# Editing an antibody against a YbjN domain protein

An arginine sits on a helix near the C-terminus of a YbjN domain-containing protein from Thermaceae, offering a charged tip for hydrogen bonds and a long stem for nonpolar contact. Our starting antibody Fv meets this arginine, the surrounding helix and the tail beyond it. All structures and outcomes here, however believable, are computed rather than measured.

Target: MYTDASPLTADELRVVLDQLHYQVERLEEDRFSIVYTTGLKASLVTYGEPSKLRSLQLRAGFTGFNRIELRHINTWNRRYRFSKAYLDGDNDPVLEFDLWLEGASPELIMTFVREFEDSCNLFFSYIRMIDAELVE

Starting antibody: VH: EVQLVESGGGLVQPGGSLKLSCAASGFTFRYYLMNWVRQAPGKGLEWVARIFNLAGEYDTYYADSVKDRFTISRDDSKNTAYLQMNNLKTEDTAVYYCARLNFLSNLALDYWGQGTLVTVSS VL: QTVVTQEPSLTVSPGGTVTLTCGSSTGAVTTGNFANWVQQKPGQAPRGLIGSTSSRLSGTPARFSGSLLGGKAALTLSGVQPEDEAEYYCLLFDLVHLVFGGGTKLTVL

Predicted structure:
Amino acid sequence: MYTDASPLTADELRVVLDQLHYQVERLEEDRFSIVYTTGLKASLVTYGEPSKLRSLQLRAGFTGFNRIELRHINTWNRRYRFSKAYLDGDNDPVLEFDLWLEGASPELIMTFVREFEDSCNLFFSYIRMIDAELVE
Amino acid sequence: EVQLVESGGGLVQPGGSLKLSCAASGFTFRYYLMNWVRQAPGKGLEWVARIFNLAGEYDTYYADSVKDRFTISRDDSKNTAYLQMNNLKTEDTAVYYCARLNFLSNLALDYWGQGTLVTVSS
Amino acid sequence: QTVVTQEPSLTVSPGGTVTLTCGSSTGAVTTGNFANWVQQKPGQAPRGLIGSTSSRLSGTPARFSGSLLGGKAALTLSGVQPEDEAEYYCLLFDLVHLVFGGGTKLTVL
Repeated sequence: MYTDASPLTADELRVVLDQLHYQVERLEEDRFSIVYTTGLKASLVTYGEPSKLRSLQLRAGFTGFNRIELRHINTWNRRYRFSKAYLDGDNDPVLEFDLWLEGASPELIMTFVREFEDSCNLFFSYIRMIDAELVE
Repeated sequence: EVQLVESGGGLVQPGGSLKLSCAASGFTFRYYLMNWVRQAPGKGLEWVARIFNLAGEYDTYYADSVKDRFTISRDDSKNTAYLQMNNLKTEDTAVYYCARLNFLSNLALDYWGQGTLVTVSS
Repeated sequence: QTVVTQEPSLTVSPGGTVTLTCGSSTGAVTTGNFANWVQQKPGQAPRGLIGSTSSRLSGTPARFSGSLLGGKAALTLSGVQPEDEAEYYCLLFDLVHLVFGGGTKLTVL
């Protein structure tokens, strides 16, 4: 039953993020930096008013890759759920997760953040295999 | 603490079969590629096989000397890699090591087990 | 059929500097071969030292450095210690295959 959760504020989001034991820093009113256990850095952006957040986006950019093409990105998106992968304006691979907050529990938000780390680790290994020409 | 522990080695006659296991602990096994490397008595290291993680669709690659006789596999739910060795030959006699290939950092075989001895002899 | 070639043996005095090399039969070694260096002491399992040409692994002493030199991968030991006496293997990625060199026996006298 999805009823009657109080709107999530940006300050309450920070409290939820602190429970994950990642290194978290609030950089702007609507943006946090998360350093995962592997050293990977992710950006968490909030959408909506700080007193009533509507959605979250996790984003990680991967620089230094020269052989990643749109067909590789398309293959990732076909094989793996929940994420959106693309090449940015510099042709750097990017991975994103999005979450609507209406009805979301703190546990769902924590799952969202942990699952992004998992997806980033797999995505990094995937693009590195391709860029290093270690797969056909 | 990262640990890799091989088992399943032993004495076998030519033409026989053995299955080796590599039990992993202390890291998230499913992120890493796993390799088998062997060392014949008094000789150098020889790469045998590699298996990719899920992101690489568990693809496998083999040295020419073992292709079609050996099969590398993994079970991520058990944190274990395997090497099925069939139609063994005397030249397959070696200590067999499993090693982790770290695609998350330096592309290195960064952790090795202590090895398990396979002896193929009449 | 790639053959990876290393010096069979080298000798160095304690405190000295030595460079081990690793060549490929297919041409010059590049960063795209992701050269590894692996140490093995008698009766012990191999131990990774260097990956991706020059990246020291956790626990590798700073006296070990990896590089490319004259179309070969190179492992340089500066300020060699008696405990560095070991066999050193080069490993090159050749597309989907991994190829070890024959190993260099380093003697510290």

Antibody residues are marked HC (heavy chain) or LC (light chain) and numbered sequentially along each chain; unmarked residues are the target's. Each mutant is made from and compared with the incumbent, the best design so far.

1. What does HC L107D do to a CDR-H3 leucine that rests against Arg128? Predicted binding is reduced, and the starting design stays. The mutant cannot be placed reliably on the target. Although aspartate could pair with arginine, the leucine's nonpolar contact is probably worth more here.

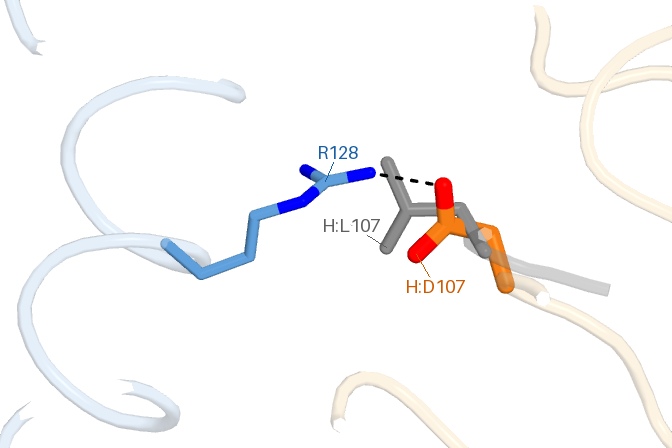
HC L107D beside Arg128, with the old side chain in gray, the new one in orange and the target in blue. The close-ups each come from a single predicted structure, whose polar contacts are dashed; the discussion ignores those that don't recur across predictions.

2. How does HC N106D fare next door, where the asparagine only grazes Arg128? It scores below the incumbent and is set aside. There is no dependable structure to inspect, but a carboxylate here may give up water without reaching a good salt-bridge geometry.

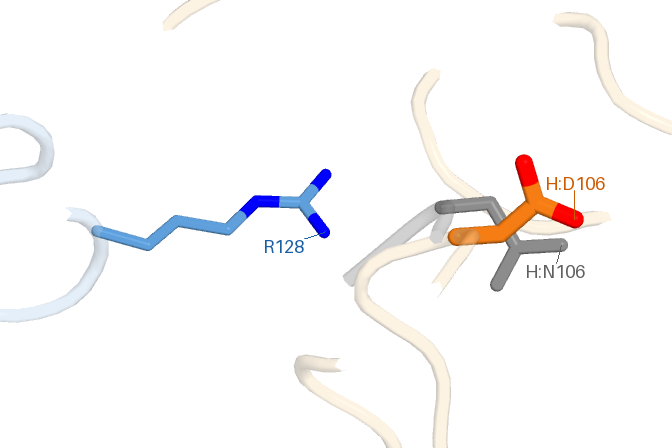
HC N106D near the target's Arg128.

3. What happens when LC L95K puts lysine in place of a CDR-L3 leucine that brushes Glu133 and Leu134? Predicted affinity rises, and this mutant becomes the incumbent. The lysine touches the same pair just as lightly, so direct contacts do not explain the gain. A positive charge may simply suit the acidic tail.

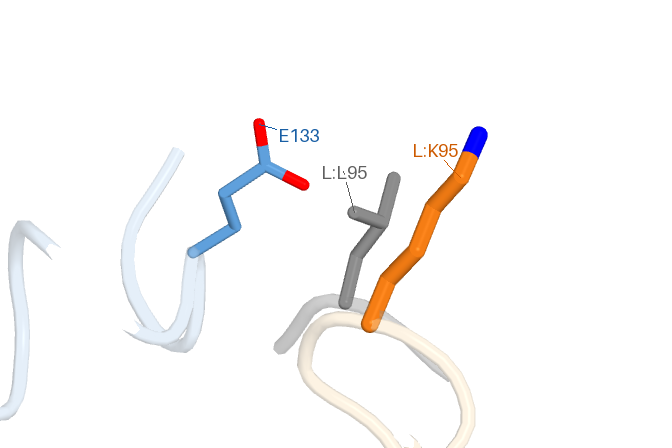
LC L95K with the target's Glu133.

4. What comes of adding two aromatic rings, through HC A55F and LC V96Y? The alanine lies against Tyr126 and makes a backbone hydrogen bond to Arg79, while the valine contacts Val135 and Glu136. The pair is predicted to be strongly deleterious and is dropped. No trustworthy bound structure emerges. Crowding is a reasonable guess, though either ring could be responsible.

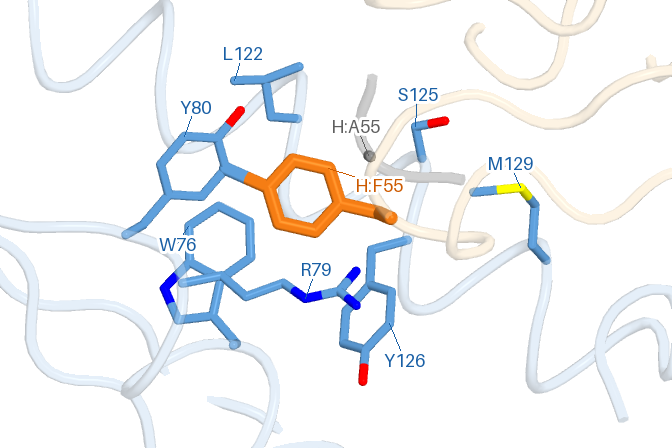
HC A55F among target residues including Arg79, Tyr80, Leu122 and Tyr126.

5. How does HC L104Q, a polar replacement for the leucine lying against Asn121, affect the design? Predicted affinity falls sharply, so the leucine stays. The glutamine's placement is uncertain, but the result suggests that this stretch of helix prefers a nonpolar partner, even though Asn121 is itself polar.

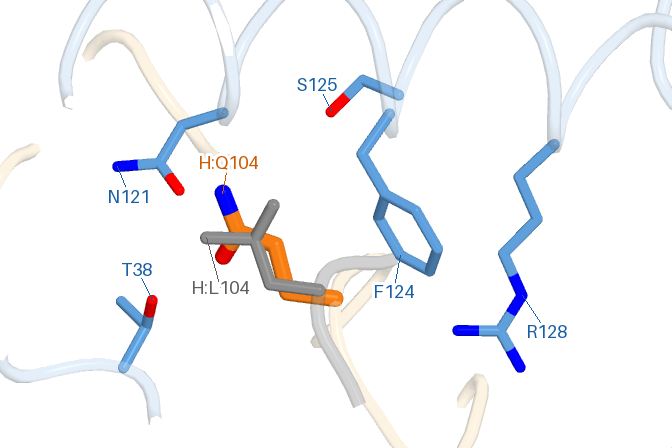
HC L104Q with the target's Thr38, Asn121, Phe124, Ser125 and Arg128.

6. What follows from combining HC F103L with LC F34Y? HC Phe103 contacts Ser125, Met129 and Leu134 and makes a backbone hydrogen bond to Arg128; LC Phe34 sits against Ala132. Predicted binding is greatly improved, and both edits are carried forward. HC Leu103 keeps the backbone bond and trades contact with Leu134 for Arg128, while LC Tyr34 stays on Ala132. HC Leu104 now also reaches Phe124 and Ser125. Removing the HC ring may let CDR-H3 settle against the helix, but neither edit can take the credit alone.

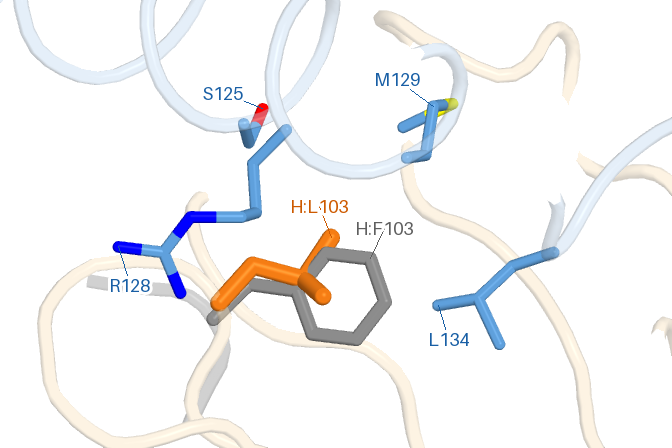
HC F103L with the target's Ser125, Arg128, Met129 and Leu134.

7. What do LC K95N and LC V96H do along the tail? In the current incumbent, the lysine lies against Glu133 and forms a salt bridge with it, and the valine touches Val135 and Glu136. Together the edits are predicted to diminish binding, and neither is kept. The histidine preserves the valine's contacts and adds hydrogen bonds to the backbone of Glu133 and Leu134, but the asparagine has no lasting partner. Losing the salt bridge may outweigh the new bonds.

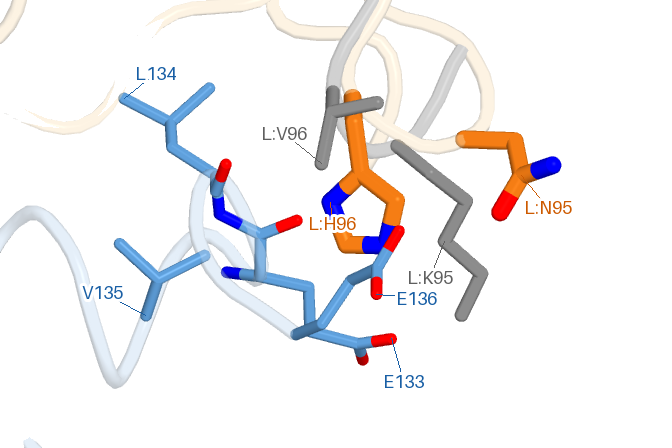
LC K95N and LC V96H along target residues Glu133 through Glu136.

8. What is the effect of HC F52Q, which replaces a CDR-H2 ring set against Met129, Leu134 and Val135? The mutant scores above the incumbent and takes its place. Glutamine retains the Met129 contact and hydrogen-bonds to the backbone of Leu134. In addition, HC Leu33 now meets Met129, and LC Val96 meets Leu134. The amide probably helps by satisfying a backbone group, something phenylalanine cannot do, however well it matches the greasy side chains nearby.

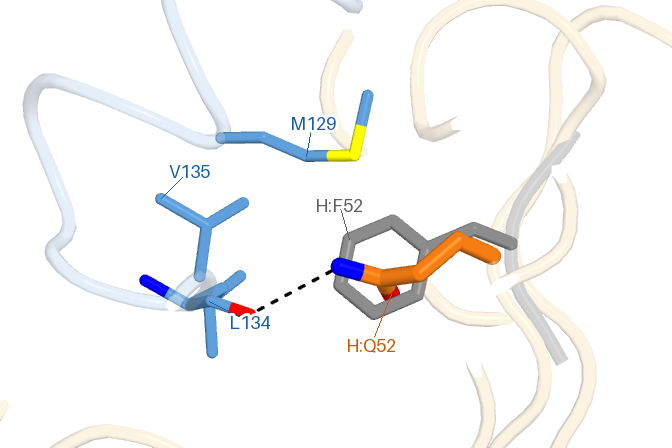
HC F52Q with the target's Met129, Leu134 and Val135.

9. Where does HC L104M land, now that the leucine spans Asn121, Phe124 and Ser125? Predicted binding is essentially unchanged, and the incumbent stays. Methionine still touches Asn121 and Phe124. Set beside the earlier glutamine, this suggests that nonpolar character matters more than exact shape.

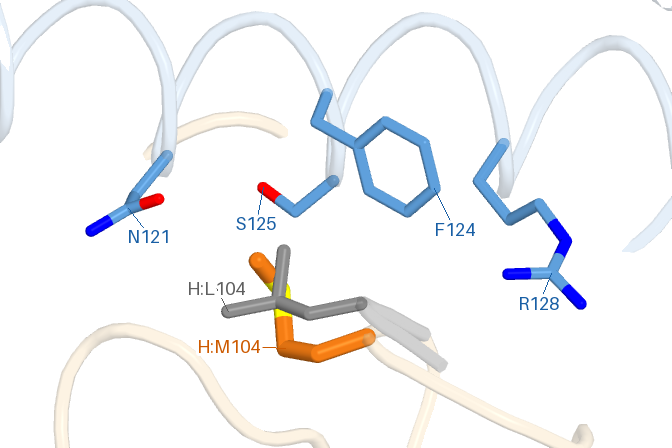
HC L104M with the target's Asn121, Phe124, Ser125 and Arg128.

10. What if HC L103D introduces a charge where leucine contacts Ser125, Arg128 and Met129? The edit is predicted to be roughly neutral and is not adopted. Aspartate touches and hydrogen-bonds to Ser125, and the backbone bond to Arg128 survives. Elsewhere, HC Ala55 gains contact with Leu122, while LC Lys95 loses its packing against Glu133. The new hydrogen bond may offset the lost nonpolar contact.

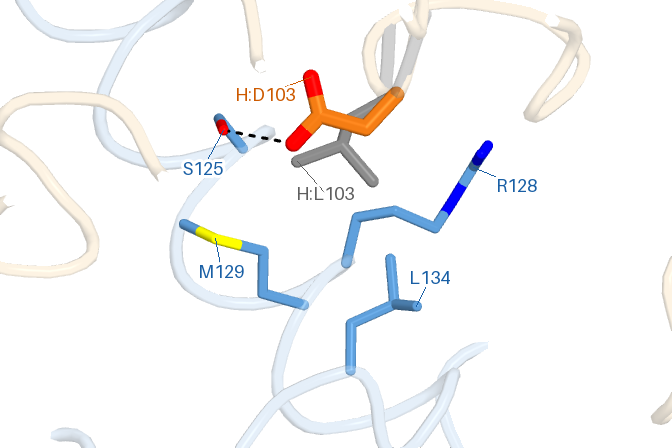
HC L103D beside the target's Ser125, Arg128, Met129 and Leu134.

11. How do HC Y31F and HC N53G fare together? The tyrosine hydrogen-bonds to Asp118 and lies across Asp118, Asn121 and Leu122; the asparagine hydrogen-bonds to Ser125. Predicted affinity falls, and both edits are discarded. Phenylalanine keeps the ring contacts, but both hydrogen bonds disappear. HC Leu54 and HC Ala55 pick up Leu122, while HC Leu33 loses Met129. The missing bonds are the likely cost, although their shares cannot be separated.

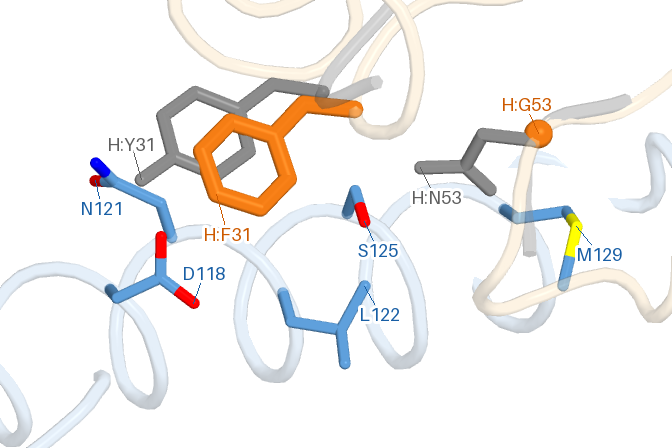
HC Y31F and HC N53G with the target's Asp118, Asn121, Leu122, Ser125 and Met129.

12. What results from pairing HC L33Q with HC S105N? The leucine contacts Met129, and the serine makes a backbone hydrogen bond to Arg128. This mutant scores below the incumbent, which remains in place. The new glutamine only skims Met129, and HC Gln52 loses its hold on that residue too. The asparagine brushes Thr38 and Arg128 without the backbone bond. Either disruption could account for the decline.

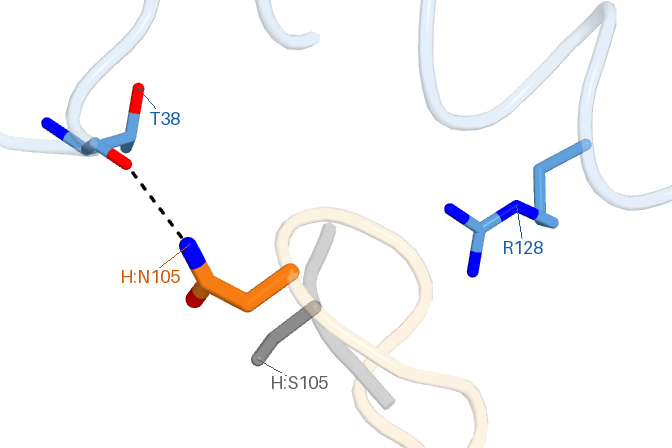
HC S105N near the target's Thr38 and Arg128.

13. What does HC N53V do on its own, replacing the asparagine that bonds to Ser125? It is predicted to be deleterious, so asparagine stays. Valine makes no persistent target contact. HC Tyr31 gains a backbone hydrogen bond to Ser125, and HC Ala55 gains packing and a backbone bond with Tyr80, but these apparently fail to compensate. As with the glycine mutant, the result points to the value of the asparagine's hydrogen bond.

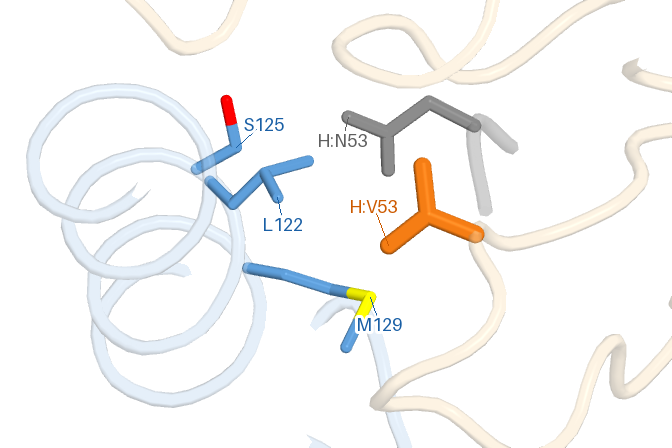
HC N53V with the target's Leu122, Ser125 and Met129.

14. How does the design respond to HC L103V with LC Y34E? The leucine contacts Ser125, Arg128 and Met129, and the tyrosine rests on Ala132. Predicted binding is about the same, leaving the incumbent in place. Valine retains Ser125 and Arg128, including the backbone bond, while glutamate finds no stable partner. Unless the edits offset each other, the lost contacts with Met129 and Ala132 seem to count for little.

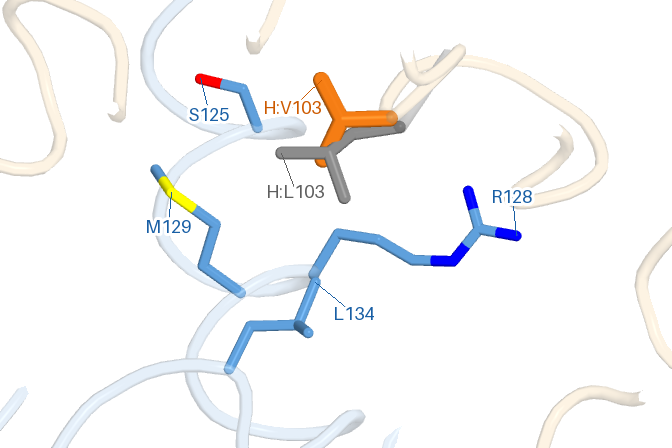
HC L103V beside the target's Ser125, Arg128, Met129 and Leu134.

The best design overall is mutant 8, which carries HC F52Q, HC F103L, LC F34Y and LC L95K. It scores far above the start, and its interface is predicted with confidence.

Final antibody: VH: EVQLVESGGGLVQPGGSLKLSCAASGFTFRYYLMNWVRQAPGKGLEWVARIQNLAGEYDTYYADSVKDRFTISRDDSKNTAYLQMNNLKTEDTAVYYCARLNLLSNLALDYWGQGTLVTVSS VL: QTVVTQEPSLTVSPGGTVTLTCGSSTGAVTTGNYANWVQQKPGQAPRGLIGSTSSRLSGTPARFSGSLLGGKAALTLSGVQPEDEAEYYCLLFDKVHLVFGGGTKLTVL

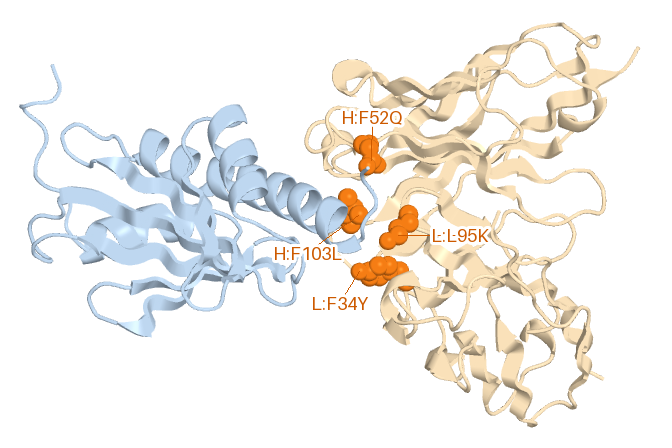
The whole final complex, with the target in pale blue, the antibody in pale orange and the side chains that differ from the start as orange spheres.

Along this target's helix, the predictions favor a CDR-H3 that holds Arg128 through backbone hydrogen bonds from HC positions 103 and 105, with leucine at HC 107 and leucine or methionine at HC 104. HC 103 is permissive: leucine, aspartate and, in a paired edit, valine fare similarly. The favored design also keeps HC Asn53 bonded to Ser125, HC Arg30 and HC Tyr31 on Asp118, and HC Leu33 against Met129. Along the tail, the predictions prefer glutamine at HC 52 to reach the Leu134 backbone, and lysine at LC 95 near Glu133.

They argue against aspartate at HC 106 or 107 despite the nearby arginine, glutamine at HC 104, removing the amide at HC 53, and placing bulky rings at HC 55 and LC 96 together.